Tuning a minibinder against an Oligella urethralis protein

The target is a predicted transcriptional regulator from Oligella urethralis, possibly a single domain of it.

Target sequence: MNKIHRMDSKEKIIKRSGDELSNALDPNGLYRWKELEEHLPIGRDFWHRRVKQGKAPSPIRIGTRCTLWRGSDVMEWLKNPETYQAPG

Starting minibinder: SEAERRRFREIMGEAEEFVDKYLPDDPEQREFVLSHFRNFSKFYVKGLLSRKFIPWFIRSTAPDLKSLFPEVSDEVVEELRKLMEYVYLDN

The two are predicted to dock like this:
């Protein structure tokens, strides 16, 4: 039986939401993957695969070598990654 | 905190045992599993992950392993899924 006071401490530590990850992001910022990866709990291959599946935000592509993600889109994905659908 | 670091080491110990048992001869398969545990657990032990993110990550990782390494048996893929559920959902 979990103790109510100990559970509250453990729950606070464990129950921090993906909103805490979002606090490291600027909703108006544009990020390369190298900048995002320090703040996300997954690797490049996991992210890239989900982007291709439409299960993570579509990037903003500038030419052939500049791929960026908008902070507000990443923050939305973090809240509900399973139900997230990229537009288009 | 010390509790977070201890929990992280425990989780990585479970991951190491898994790869030693099921993936002893393939460095790429081992690194796939270990990196997924490492990257995810770094944030998990700090309580930074939403309750919806955890099950989704688990359900995504096992098919990704099979997709990248089709030679890995379905039984090993299922054992990975069970371990991740044990680590992240049952504890």

All structures and effects on binding described here come from computer prediction, not from experiments.

Round 1. What does S60E, in the binder's third helix, do?

Result: The mutation is computed to be favorable and joins the running best. Serine touched only target F46. Glutamate keeps that contact, lies against target R50, hydrogen-bonds to it through a backbone atom, and forms salt bridges with R50 and K55. A long acidic side chain seems to suit this basic patch.

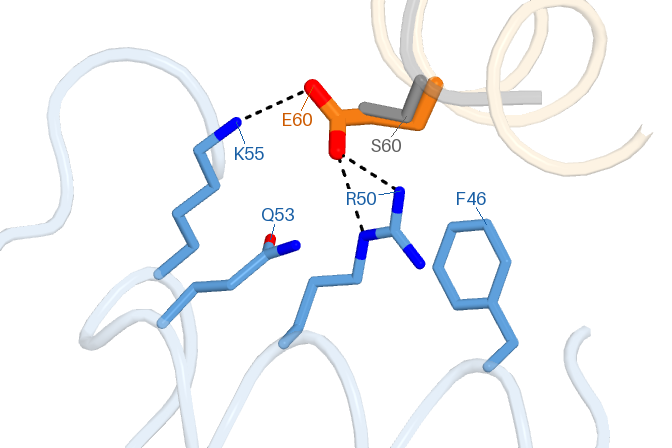
S60E near target F46, R50 and K55, with the old side chain in gray, the new one in orange and target residues in blue. In every panel, a dashed line is a polar contact in that particular model; the text goes by what most predictions agree on, which may be fewer bonds.

Round 2. How does E10R in the first helix fare?

Result: Predicted binding is essentially unchanged, so it is not kept. Neither side chain makes steady contact with the target, which probably explains why reversing the charge matters so little.

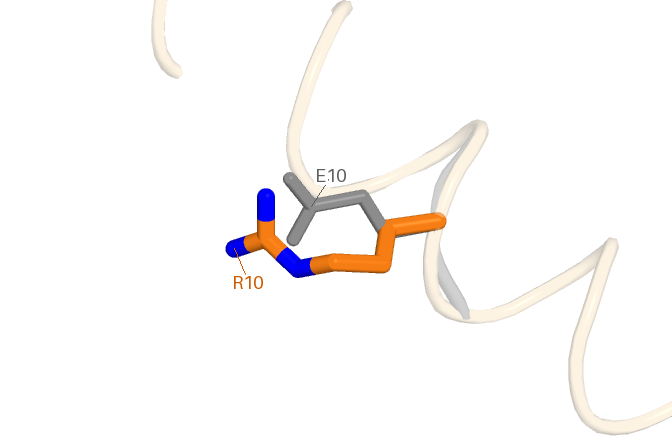
E10R, with the old binder overlaid on the new pose and no target residue close enough to draw.

Round 3. What happens with K52E/E60S, both in the third helix?

Result: This variant is predicted to bind far more weakly. Binder position 52 loses its contact with target N80, and serine at 60 touches only F46, giving up the salt bridges. The drop is larger than the gain in round 1, suggesting that K52E adds a cost of its own.

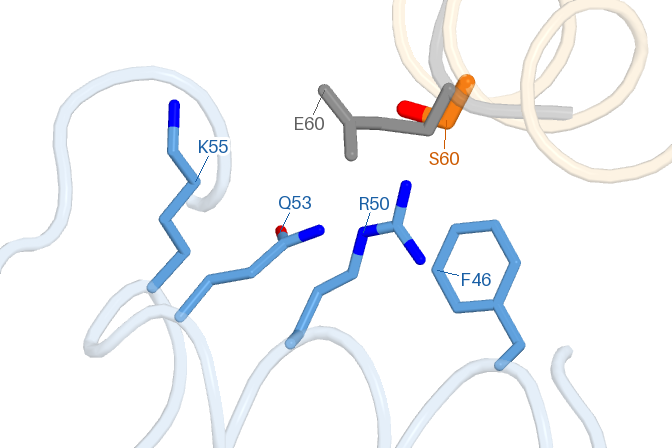
E60S with target F46, R50 and K55.

Round 4. What about E60R/Y88T, in the third and fourth helices?

Result: The pair is computed to be strongly unfavorable, and no reliable pose emerges. Arginine would put a positive charge beside target R50 and K55, so repulsion is plausible. Binder Y88 had no steady target contact, but its replacement may also contribute.

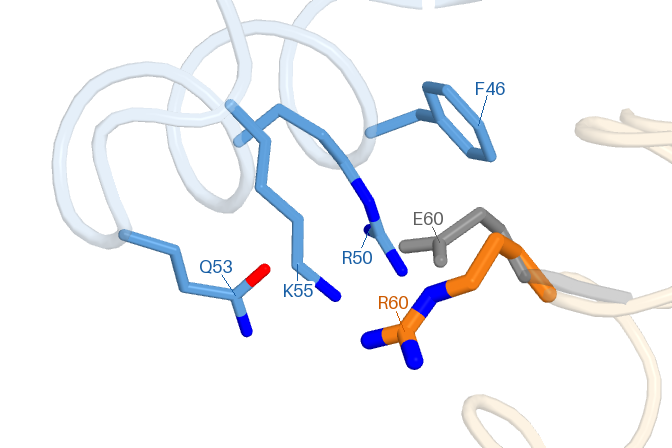
E60R near target F46, R50 and K55, with the variant overlaid on the earlier pose.

Round 5. How does E60D/L89M, in the same helices, compare?

Result: It is a much poorer predicted binder, with no dependable placement on the target. Aspartate keeps the charge but is a carbon shorter, and may not reach target R50 and K55. Binder L89 made no steady contact, though a share for L89M cannot be excluded.

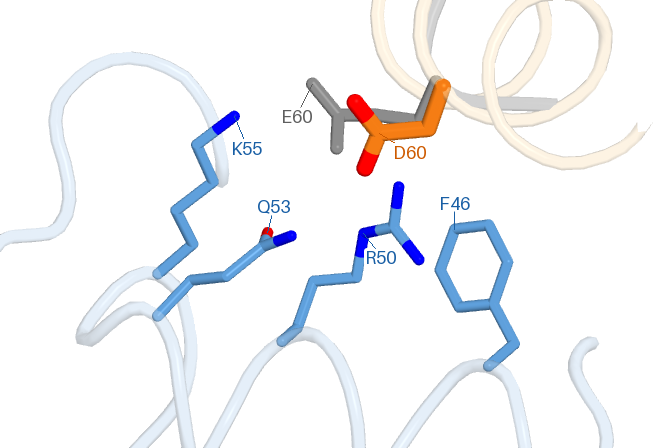
E60D near target F46, R50 and K55, overlaid on the earlier pose.

Round 6. What comes of N39W/W56E, in the second and third helices?

Result: Predicted binding is far weaker, and the pose is uncertain. Binder W56 rested against target F46, R50, W77, P81 and E82. Glutamate would be a poor substitute on that largely nonpolar surface, and E82 could repel it. Tryptophan might also be too bulky where binder N39 met target I42.

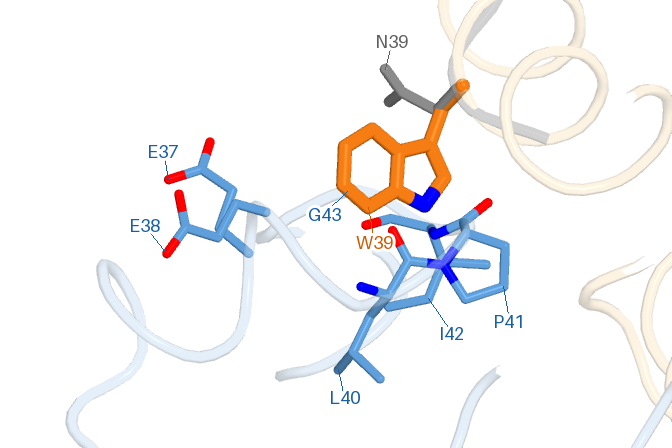
N39W near target P41, I42 and G43, overlaid on the earlier pose.

Round 7. Does E28R in the second helix make a difference?

Result: The mutation is computed to be neutral and is left behind. Binder position 28 has no lasting contact with the target in either charge state.

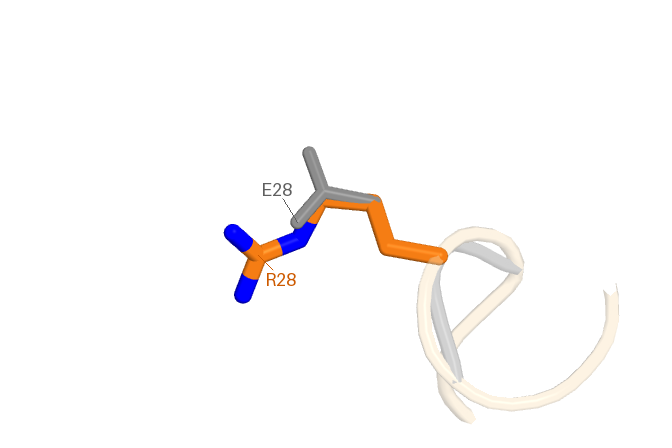
E28R, with the old binder overlaid on the new pose and no target residue close enough to draw.

Round 8. What is the effect of F43Y/R59S, in the second and third helices?

Result: The variant is predicted to bind much more weakly and cannot be placed with confidence. Binder F43 sat against target L21, H39, L40 and P41, a mostly hydrophobic patch that may not welcome a hydroxyl. Serine at 59 cannot make arginine's salt bridge to target E82. Either change could be responsible.

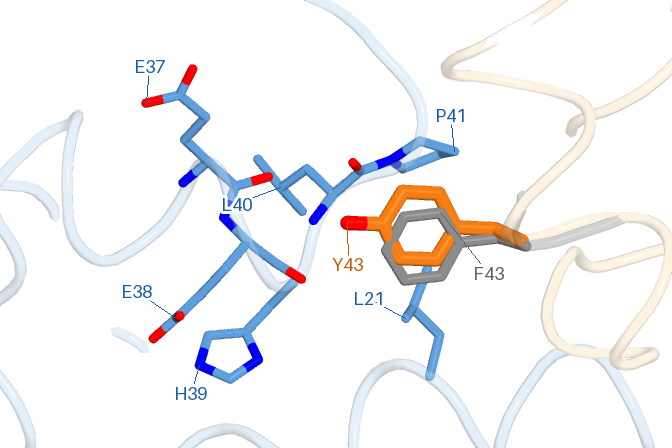
F43Y near target L21, H39, L40 and P41, overlaid on the earlier pose.

Round 9. How does F40L/Y88N, in the second and fourth helices, turn out?

Result: It is a far poorer predicted binder, without a trustworthy pose. Binder F40 leaned on target P41 and shared a backbone-to-backbone hydrogen bond with it, while Y88 had no steady partner. Both aromatic rings go at once, so neither loss can be singled out.

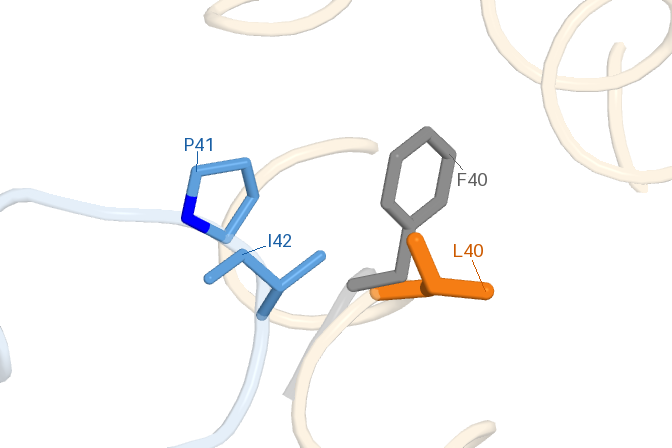
F40L near target P41 and I42, overlaid on the earlier pose.

Round 10. What does R7L/W56Y, in the first and third helices, do?

Result: The pair is predicted to bind more tightly, and both mutations enter the running best. Tyrosine keeps tryptophan's contacts with target F46, W77, P81 and E82 but lets go of R50. The pose shifts: binder L49 reaches target L21, D64 lies against target R49, and K52 hydrogen-bonds to target N80, while E60 loses its backbone hydrogen bond with R50. The smaller ring may let the binder settle differently. Position 7 has no steady contact before or after, but the gain belongs to the pair.

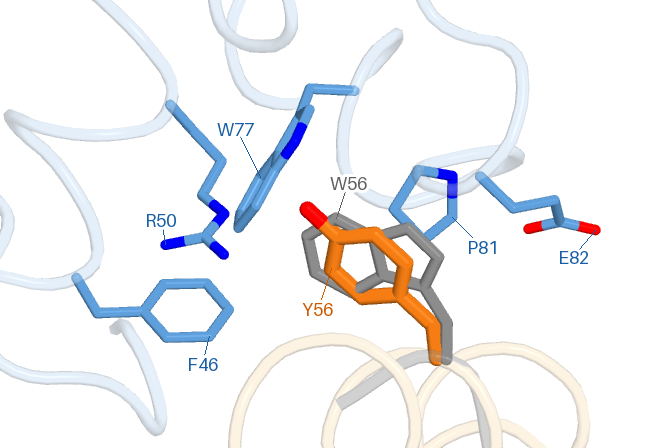
W56Y with target F46, R50, W77, P81 and E82, the old binder overlaid on the new pose.

Round 11. What happens with R6E/Y44F, in the first and second helices?

Result: These mutations are computed to be unfavorable. Binder Y44 had been resting on target I14, whereas phenylalanine meets K10 instead. Binder F43 and L48 lose target L21, and Y56 loses W77, although F53 gains I42. Binder position 6 has no steady contact either way, so the loosened hydrophobic packing is a plausible cause.

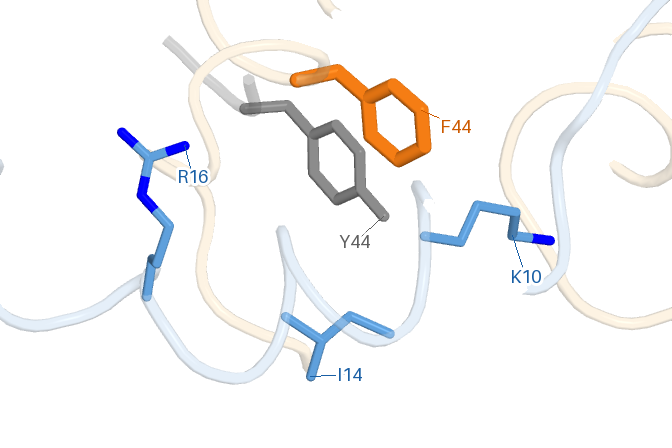
Y44F with target K10, I14 and R16.

Round 12. How about L49R/E60K, in a loop and the third helix?

Result: The variant is a much poorer predicted binder, and its pose is unresolved. Binder L49 lay against the nonpolar target L21 and P41, an awkward setting for arginine. Lysine at 60 would face the positive R50 and K55. Both clashes are plausible, but they are not tested separately.

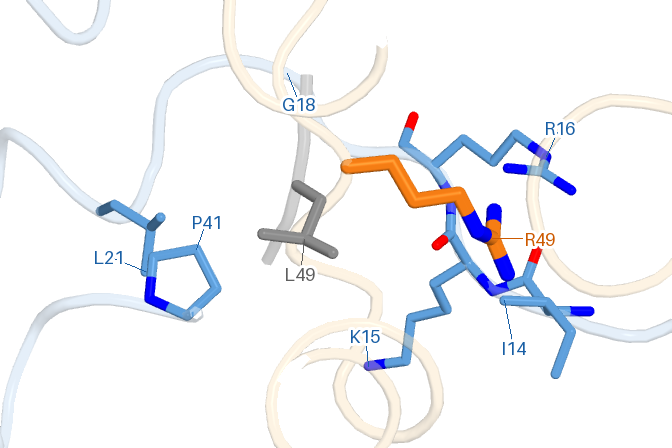
L49R near target I14, R16, L21 and P41, overlaid on the earlier pose.

Round 13. What does Y44F do alone?

Result: It is predicted to bind far more weakly, with no convincing pose. Only a hydroxyl is removed, so that group appears to matter, although tyrosine's contact with target I14 does not show why. Nor do the contacts explain why the loss was milder alongside R6E.

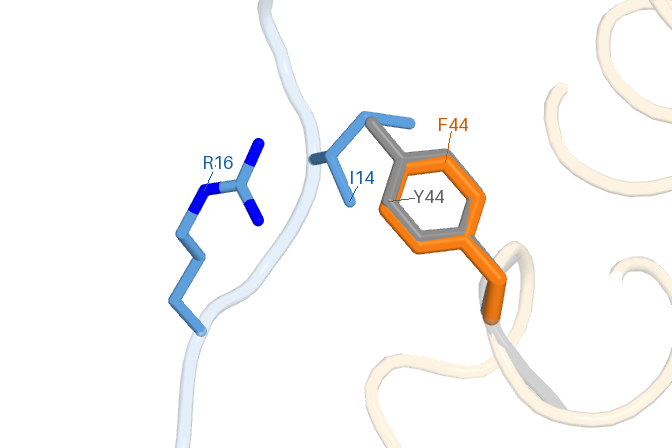
Y44F near target I14 and R16, overlaid on the earlier pose.

Round 14. How does S67E in the third helix fare?

Result: Predicted binding stays about level, and serine remains. Both side chains only graze target R49, and glutamate forms no salt bridge with it. Binder E60 regains its backbone hydrogen bond with R50, to no evident benefit.

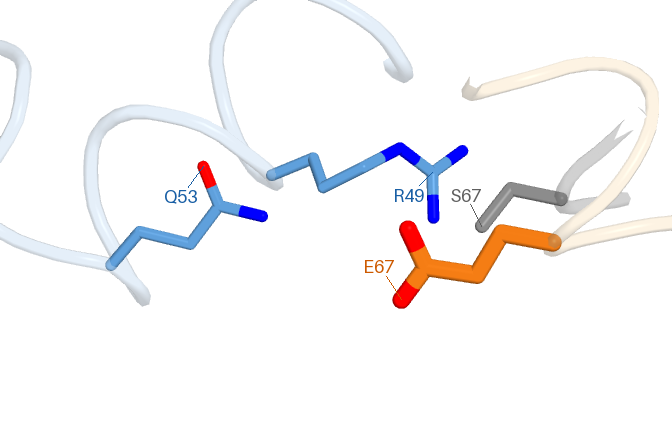
S67E with target R49 and Q53.

Round 15. What comes of N39H/F40L, neighbors in the second helix?

Result: This is a better predicted binder and becomes the running best. Histidine keeps asparagine's contact with target I42 and extends to G43. Leucine only brushes target P41, and the backbone hydrogen bond there disappears. Elsewhere, binder F53 gains target I42 and E14 forms a salt bridge with target K3, while L48 loses target L21.

Closer packing around I42 may outweigh the loss at P41, though neither mutation is isolated. F40L also appeared in round 9, so that drop may reflect Y88N or the different sequence background.

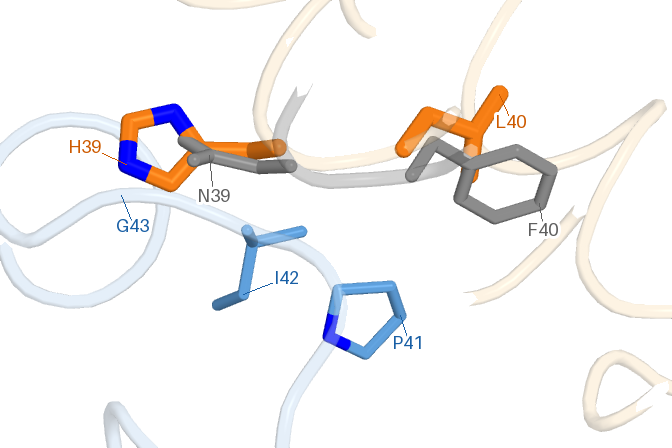
N39H/F40L with target P41, I42 and G43.

Round 16. What does E10R do in this background?

Result: It is computed to be roughly neutral and is not adopted. Glutamate skimmed target H5 and R6, whereas arginine lies against target K3 and I4 and hydrogen-bonds to the K3 backbone. Binder L7, which in the running best touches target K10 and I13, loses those contacts, perhaps cancelling any gain.

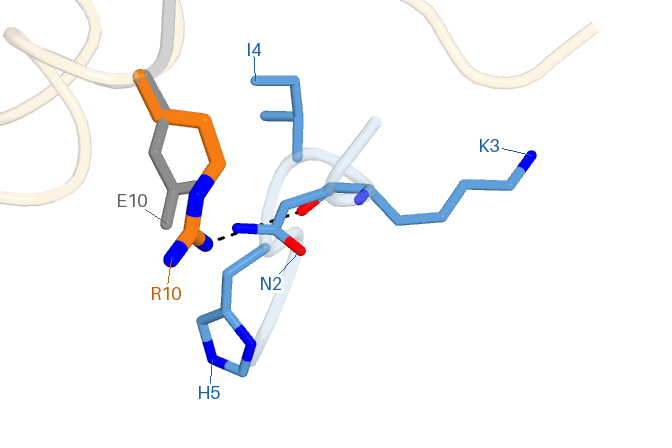
E10R with target K3, I4 and H5, the old binder overlaid on the new pose.

Round 17. Does G13S/S35E, in the first and second helices, change anything?

Result: The variant is about as good a predicted binder, and the running best stands. Neither position engages the target steadily, before or after. Binder E14 loses its salt bridge to target K3, which suggests that this link contributes little.

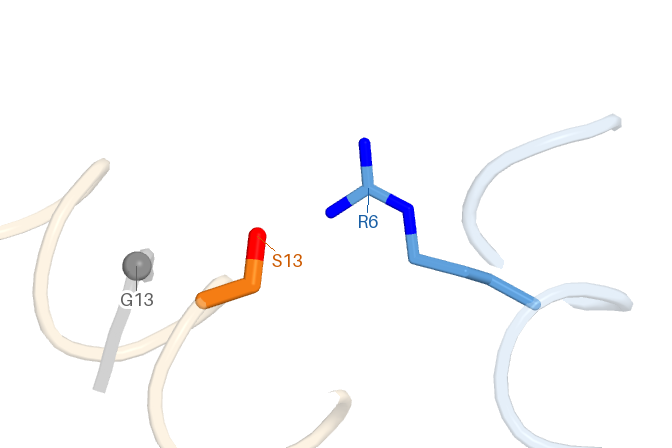
G13S with target R6.

Round 18. What is the effect of S41A in the second helix?

Result: It is predicted to bind more weakly. Neither serine nor alanine has a steady target contact, and binder L48 even regains target L21, so the contacts do not explain the loss. The hydroxyl may help within the binder itself.

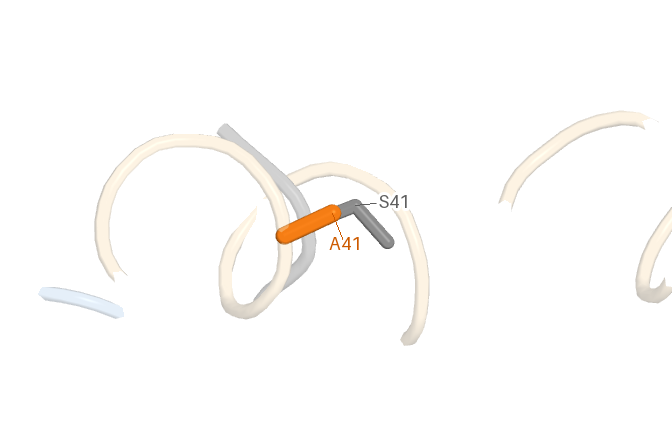
S41A, with no target residue close enough to draw.

Round 19. How does E10R/K82E, in the first and fourth helices, turn out?

Result: Predicted binding hardly moves, and neither mutation is kept. The pose shifts, with binder R10 now against target M7 and E11 and hydrogen-bonded to the backbone of target R6. Binder L7 and Y86 lose their links to target K10, and E14 loses target K3. Binder position 82 has no steady contact either way. The target's N-terminal stretch seems to allow several comparable arrangements.

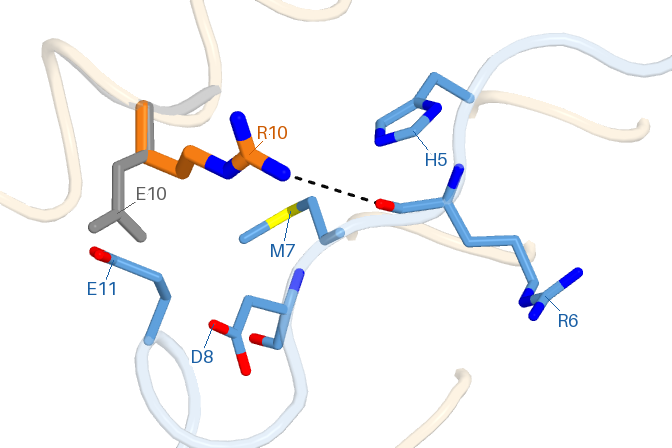
E10R with target R6, M7 and E11, the old binder overlaid on the new pose.

The best design overall comes from round 15 and carries R7L/N39H/F40L/W56Y/S60E. It is predicted to bind far more tightly than the starting design, and its interface is modelled with confidence.

Final minibinder: SEAERRLFREIMGEAEEFVDKYLPDDPEQREFVLSHFRHLSKFYVKGLLSRKFIPYFIRETAPDLKSLFPEVSDEVVEELRKLMEYVYLDN

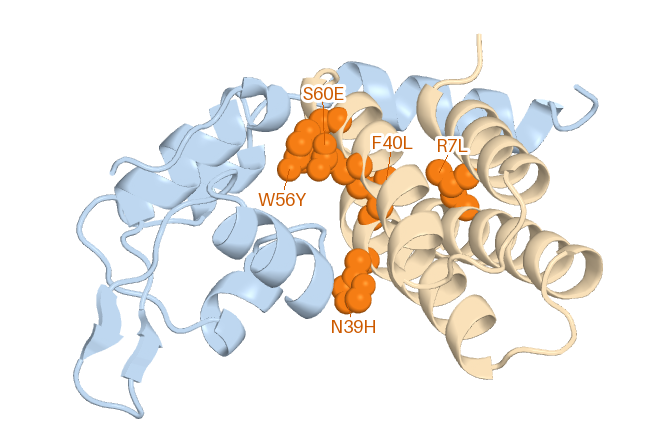
The whole final complex, with the target in pale blue, the binder in pale orange and side chains that differ from the start as orange spheres.

For this target, the predictions favor a hydrophobic center. Binder F43 and L49 cover target L21 and P41, while F53, Y56 and F57 spread over the surface formed by target I42, F46, W77 and P81. Tyrosine at 56 and histidine at 39, beside target I42 and G43, each arrived as part of a favorable pair. Variants that put a charge at 49 or 56 fared badly, as did the one carrying F43Y, though each had a second mutation.

Around that center, the predictions favor complementary charges. Glutamate at binder position 60 is the clearest single gain, joining D64 against the basic patch around target R49 and R50. Variants with aspartate, lysine or arginine at 60 were all far poorer predicted binders. Binder R59 pairs with target E82 and K52 hydrogen-bonds to target N80, so both look worth keeping.

Finally, the predictions favor leaving the hydroxyls of binder Y44 and S41 in place, and caution against replacing Y88, although it was never changed alone. Binder positions 10, 13, 28, 35, 67 and 82 tolerated the substitutions tried, but offered no predicted gain.